User: The target is nucleoside-triphosphatase AYL32_004070, from the TACK group.

Target sequence: MKRIVFLTGPPRIGKTTVLVKAVEGLKSLGYKVGGMVSREVREGGVRVGFKIIDLSTGREGWLAHVRQPTGPKISKYRVNLSDLESVGVKSIRDAVLNADVIVIDEVGPMELFSRSFKEAVKTALESGKPLLGTIHYRARDPLINMIKRHGDAEVLEVTAMNRSRLHETIIEAVSASEPLRSRCRRMGSEKH

Starting minibinder: MYSERATRRILREQLRAAGLSARSPRGRRALRRLARAAADFSRIIRDAEPSFNPGYTPAEFSRELREFLAFEVRAERGLFRRR

The two are predicted to dock like this:
């Protein structure tokens, strides 16, 4: 029984779509879902950056942008370390305290510049709470190795063959985890 | 090529700018955190797949590392000299 599920796969395969479907399914079952999601932002069809969204509050920040004036650079983007920490890291820490399920999209090169991000992910891994996340397909970092070796974690590759139904597997695995079953029954999420 | 000597020099610069001594317990903790941040910065850039690699010259790397470490100092207010 795996309470921690991370998705991986090549760019544009649909990792975020699978994750969002799983989150919506968990919410419909009555679970509180917290943490961070990122999404690209386009201007005139050209990708200009990535936003961070706090799932609990809807608060937004920039992960990275082509016009970000300072911060470490990946490709044409500079990482907004202030927003990553004040929105992204804060959302994870808040979810550890207050959510039924923790979401982290994405553990990737941009986020890996932040030591506080890595510390928050480690805290989430050890919290005992269900965790759903994504890992950048090609990033390498000791944190990613730690996730892959974690006894309560599964890393699932999103493929063209499985992406339409993988969210069902995730919902089942996360909702069947021991902490979630005992915590959320009082919220009207009883089986039918 | 990223120089380990140049990196150590930058770490000492940042520690001094924060008003900390490497011989004090607080200064040693600060130096360890700066060293970890510098190692992370270098690893991400060195190990990035080609499409992520910014292609820094040694001088650009040093400038960008200083900027990154300055952010770390501001973010770690309780550990570094904070007013």
């Amino acid at each position: 029984m795996k309470r921690i599920v991370f998705l991986t796969g090549p760019p544009r395969i649909g990792k975020t779509t699978v994750l969002v479907k799983a989150v919506e399914g968990l919410k419909s079952l009555g679970y509180k879902v917290g943490g961070m999601v990122s999404r690209e932002v386009r201007e005139g069809g050209v990708r200009v950056g990535f936003k961070i969204i706090d799932l609990s509050t809807g608060r937004e920040g920039w992960l990275a942008h082509v016009r970000q004036p300072t911060g470490p650079k990946i490709s044409k983007y500079r990482v907004n370390l202030s927003d990553l920490e004040s929105v992204g890291v804060k959302s994870i820490r808040d979810a550890v305290l207050n959510a039924d399920v923790i979401v982290i999209d994405e553990v990737g090169p941009m986020e890996l510049f932040s030591r506080s991000f890595k510390e928050a992910v480690k805290t989430a891994l050890e919290s005992g709470k269900p965790l759903l996340g994504t890992i950048h397909y090609r990033a390498r970092d000791p944190l990613i190795n730690m996730i892959k070796r974690h006894g309560d974690a599964e890393v699932l590759e999103v493929t063209a063959m499985n992406r339409s139904r993988l969210h069902e597997t995730i919902i089942e695995a996360v909702s069947a985890s021991e902490p979630l079953r005992s915590r959320c029954r009082r919220m009207g999420s009883e089986k039918h | 090529m990223y120089s380990e000597r140049a990196t150590r020099r930058i770490l000492r610069e940042q520690l001094r700018a924060a008003g900390l001594s490497a011989r004090s317990p607080r200064g040693r903790r600060a130096l360890r955190r700066l060293a970890r941040a510098a190692a992370d910065f270098s690893r991400i850039i060195r190990d990035a797949e080609p499409s992520f690699n910014p292609g820094y010259t040694p001088a650009e790397f040093s400038r960008e590392l200083r900027e990154f470490l300055a952010f770390e100092v501001r973010a770690e207010r309780g550990l570094f000299r904070r007013r």

All structures and binding outcomes here are computed, not measured.

I only have budget for variants that improve binding. Does S51D/E64P qualify?

Reply: It doesn't; predicted binding goes down. Binder S51 has no steady contact, but E64 forms a salt bridge with target R78. Proline removes that charge and may distort helix 3, though the variant cannot be placed reliably on the target.

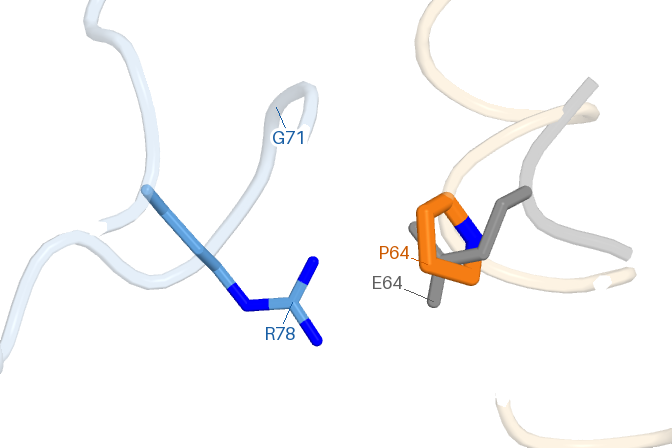
E64P near target G71 and R78, with the old side chain gray, the new one orange and target residues blue. In every panel, a dashed line is a polar contact in that particular model; the text goes by what most predictions agree on, which may be fewer bonds.

User: How does F41V/F52T compare with the starting design in affinity?

Reply: It is predicted to fall far short. In helix 2, binder F41 rests against target P72 and F113, and binder F52 against target I74. No dependable binding mode emerges with the smaller side chains, plausibly because they cover less hydrophobic surface.

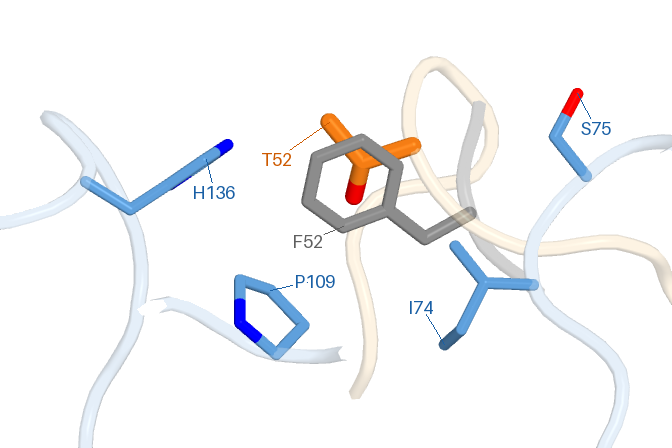
F52T overlaid on the earlier pose, near target I74, S75, P109 and H136.

User: If the binder carried S42A/F71R, would binding get stronger?

Reply: Yes, it is predicted to get much stronger, and this becomes the working design. Binder F71 in helix 3 lies against target L81, S82 and E85. Arginine keeps the L81 contact and forms a salt bridge with E85, probably suiting this partly charged patch better. Binder position 42 has no steady contact either way, though alanine may help by stabilizing helix 2.

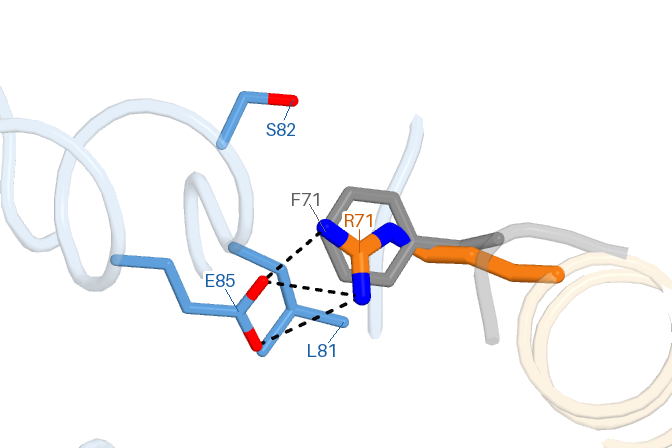
F71R beside target L81, S82 and E85.

User: Should R63E/F68R go into the affinity-maturation round?

Reply: No; it severely undermines predicted binding, leaving the complex uncertain. In helix 3, R63E removes a positive charge near target R78, which looks helpful. However, F68R puts a charge where the ring meets target L81, and that may cost more.

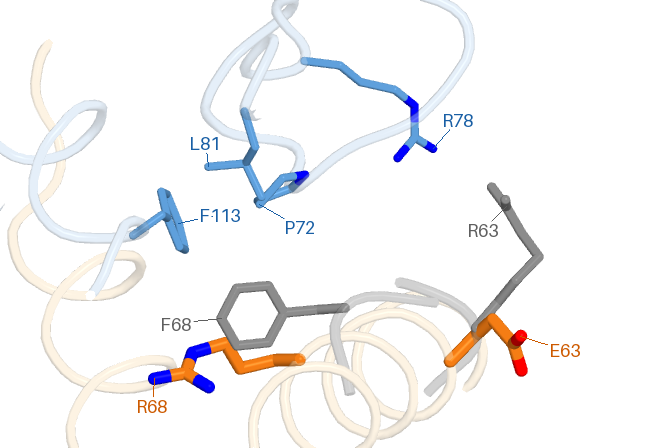
F68R and R63E near target P72, R78, L81 and F113.

User: Is it true that I44E/F68W would leave binding unaffected?

Reply: No, predicted binding drops sharply, with no reliable placement. Binder I44 in helix 2 nestles against target P109, L112 and F113, a hydrophobic patch likely to disfavor glutamate. Tryptophan at binder position 68 may also be too bulky beside target L81.

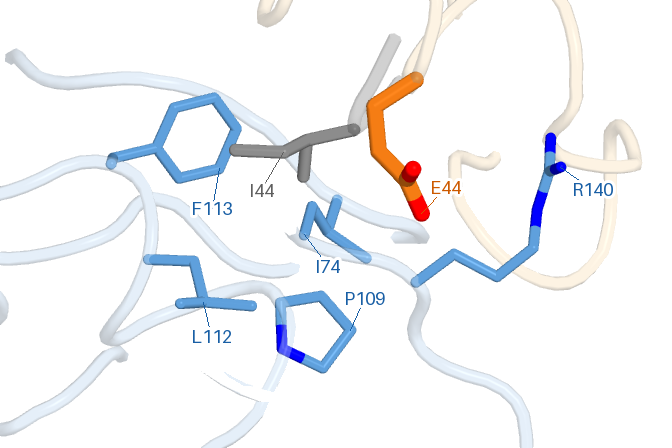
I44E overlaid on the earlier pose, near target P109, L112 and F113.

User: Does I44L/N53D earn a place in my budget?

Reply: It doesn't; predicted binding goes far down. Leucine touches the same three target residues as isoleucine, and binder loop position 53 has no steady contact before or after. Binder F68 loses target L81, but polar contacts appear elsewhere, so the contacts don't readily explain the drop.

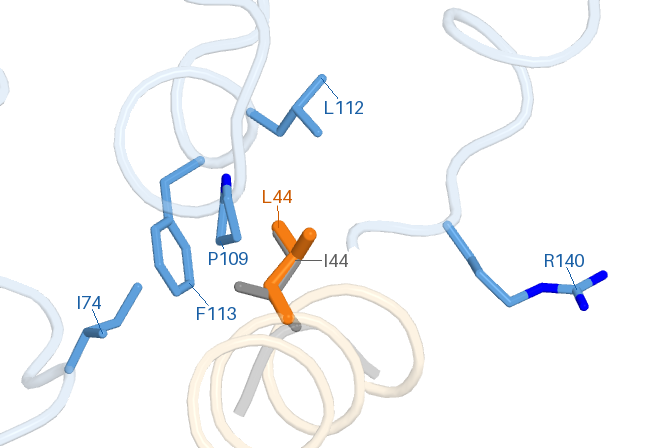
I44L near target P109, L112 and F113.

User: How does E49F/E64P/F68I compare with the working design?

Reply: It falls far short in predicted affinity, and its position on the target is unclear. Binder E49 in helix 2 has no steady contact to lose. Proline again removes the bridge to target R78 and may bend helix 3, while isoleucine may fit target L81 less well.

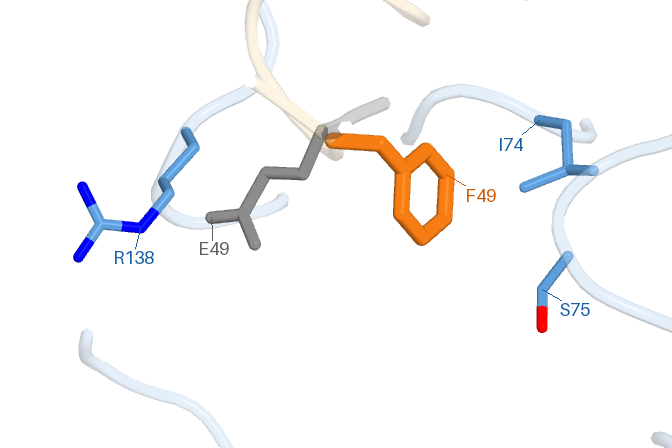
E49F overlaid on the earlier pose, near target I74, S75 and R138.

User: Would F41L/Y56W make binding stronger?

Reply: No, it is expected to weaken greatly. Binder F41 covers target P72 and F113, while the binder's loop residue Y56 leans on target K73 and hydrogen-bonds to its backbone. Either replacement could spoil the fit, but there is no trustworthy model of the new contacts.

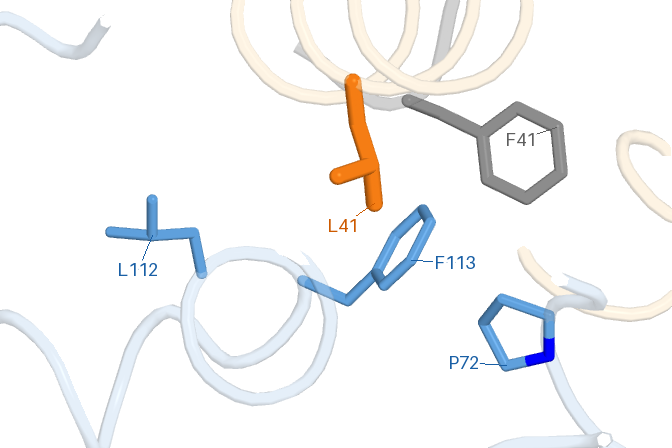
F41L overlaid on the earlier pose, near target P72, L112 and F113.

User: Should F52M/E64K go into affinity maturation?

Reply: No; it badly undermines modelled binding. Binder F52 touches target S75, whereas methionine touches target I74 and makes a backbone hydrogen bond with S75. E64K turns the salt bridge with target R78 into a pairing of positive charges, a likely source of harm.

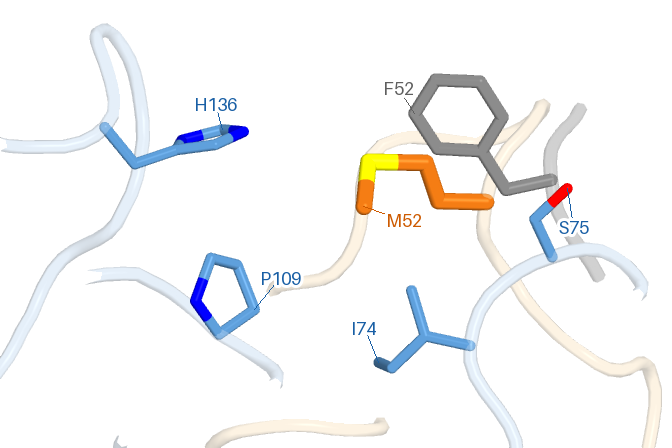
F52M near target I74, S75, P109 and H136.

User: Would Y56P/E64D leave binding unaffected?

Reply: No, predicted binding rises, and both substitutions join the working design. Proline loses the hydrogen bond to target K73 but still touches that residue, and may stiffen the loop. The shorter aspartate keeps the bridge to target R78, which binder E60 now also reaches. Binder F68 gains contact with target F113.

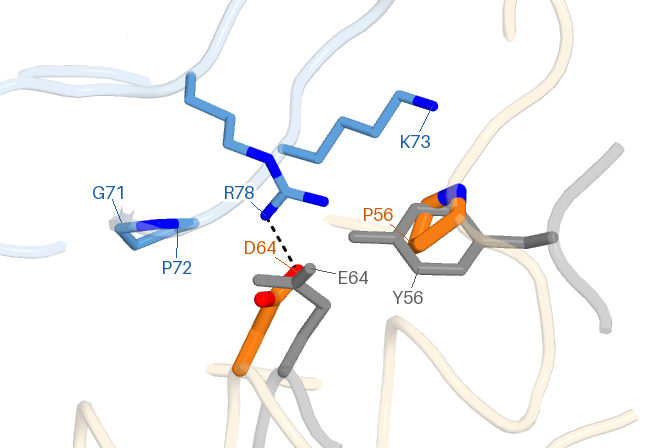
E64D and Y56P near target G71, P72, K73 and R78.

User: Does I44T/P50R qualify for my budget?

Reply: It doesn't; computed binding falls steeply. The smaller, more polar threonine keeps target F113 but loses P109 and L112. Binder P50 in helix 2 has no steady contact, and arginine there may be repelled by nearby target R140.

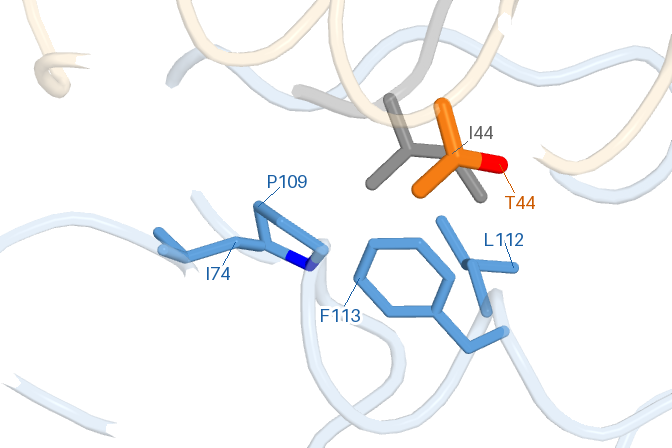
I44T near target I74, P109, L112 and F113.

User: How does I44T/F68Y compare with the working design?

Reply: Its predicted affinity falls far short. Threonine retains target P109, L112 and F113 this time, though it probably buries them less favorably. Tyrosine keeps target L81 and F113 and adds a hydrogen bond to the F113 backbone. As with I44T/P50R, binder D40, R43 and P56 lose interactions with target K118, R140 and K73, respectively.

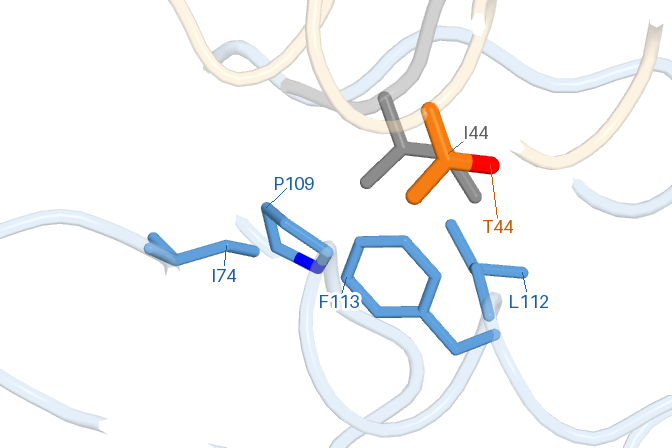
I44T beside target I74, P109, L112 and F113.

User: If the binder carried F41L/D64E, would it bind more strongly?

Reply: No, predicted binding weakens greatly, and no convincing complex forms. Glutamate at binder position 64 bridges to target R78 in earlier designs, as aspartate does now. Suspicion therefore leans toward losing the ring against target P72 and F113, although F41L is never tested alone.

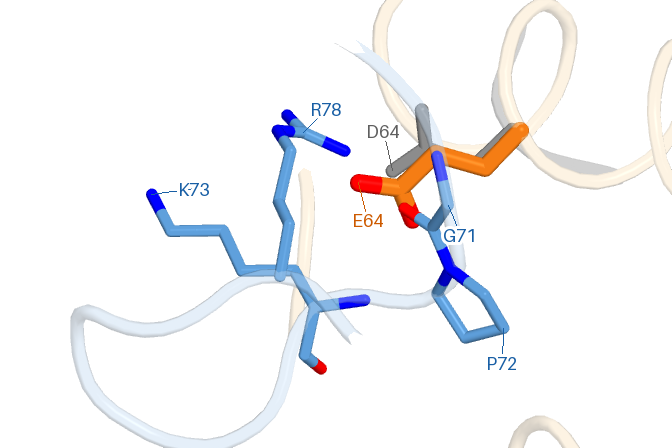
D64E overlaid on the earlier pose, near target G71, P72, K73 and R78.

User: Should D64N/E72P go into the maturation round?

Reply: No; it strongly undermines predicted binding and leaves the placement unresolved. Binder D64 and E72 form salt bridges with target R78 and R115, respectively. Both negative charges disappear, and proline may also disrupt helix 3.

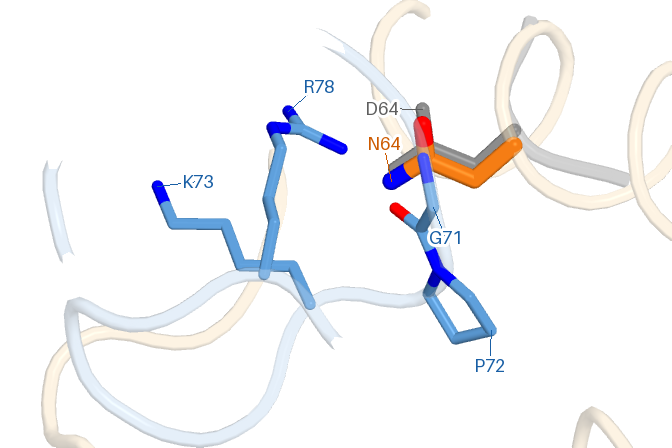
D64N overlaid on the earlier pose, near target G71, P72, K73 and R78.

User: Is it true that E49A/N53G/F68Y would leave binding unaffected?

Reply: No, predicted binding rises, and all three enter the working design. Binder position 49 still has no steady contact. Glycine gives up N53's contact with target S75, while binder F52 gains a backbone hydrogen bond there. Tyrosine keeps the ring contacts and again hydrogen-bonds to the backbone of target F113. No single substitution can take the credit, but this suggests threonine is the liability in I44T/F68Y.

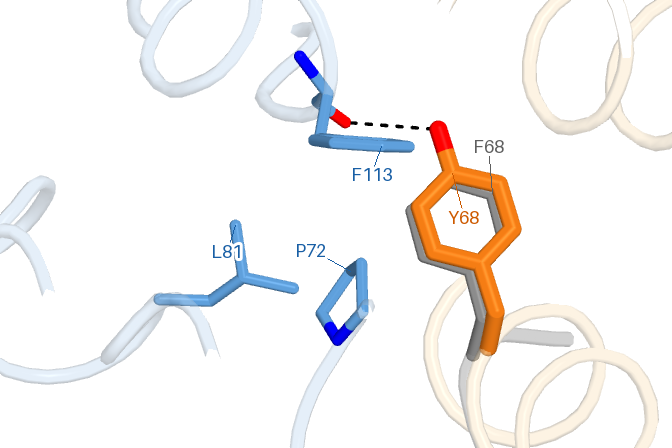
F68Y near target P72, L81 and F113.

User: Which design is best overall?

Reply: The one carrying S42A/E49A/N53G/Y56P/E64D/F68Y/F71R. It is predicted to bind far better than the start, with a confidently modelled interface.

Final sequence: MYSERATRRILREQLRAAGLSARSPRGRRALRRLARAAADFARIIRDAAPSFGPGPTPAEFSRDLREYLAREVRAERGLFRRR

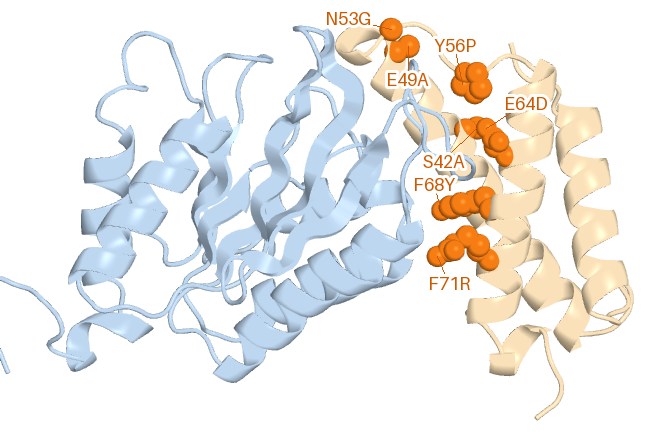
The final complex, with the target pale blue, the binder pale orange and side chains that differ from the start as orange spheres.

User: What does this target want from a binder?

Reply: The predictions favor a hydrophobic center around target F113, made of binder F41, I44, I45 and Y68, with binder F52 covering target F50, I74 and M110. Since every variant combines substitutions, individual preferences are inferred: phenylalanine at 41 and 52, isoleucine at 44, and tyrosine or phenylalanine at 68.

Around that center, they favor complementary charges. Binder D40, D47, E60 and D64 pair with target K118, R140, K73 and R78, respectively, and binder E72 and E76 with target R115. Binder R43 and R71 meet target D141 and E85.

The predictions argue against shrinking, reshaping or charging the central side chains, removing the negative charge at binder position 64, and introducing proline into helix 3. Proline and glycine appear well tolerated in the binder's loop, at 56 and 53 respectively.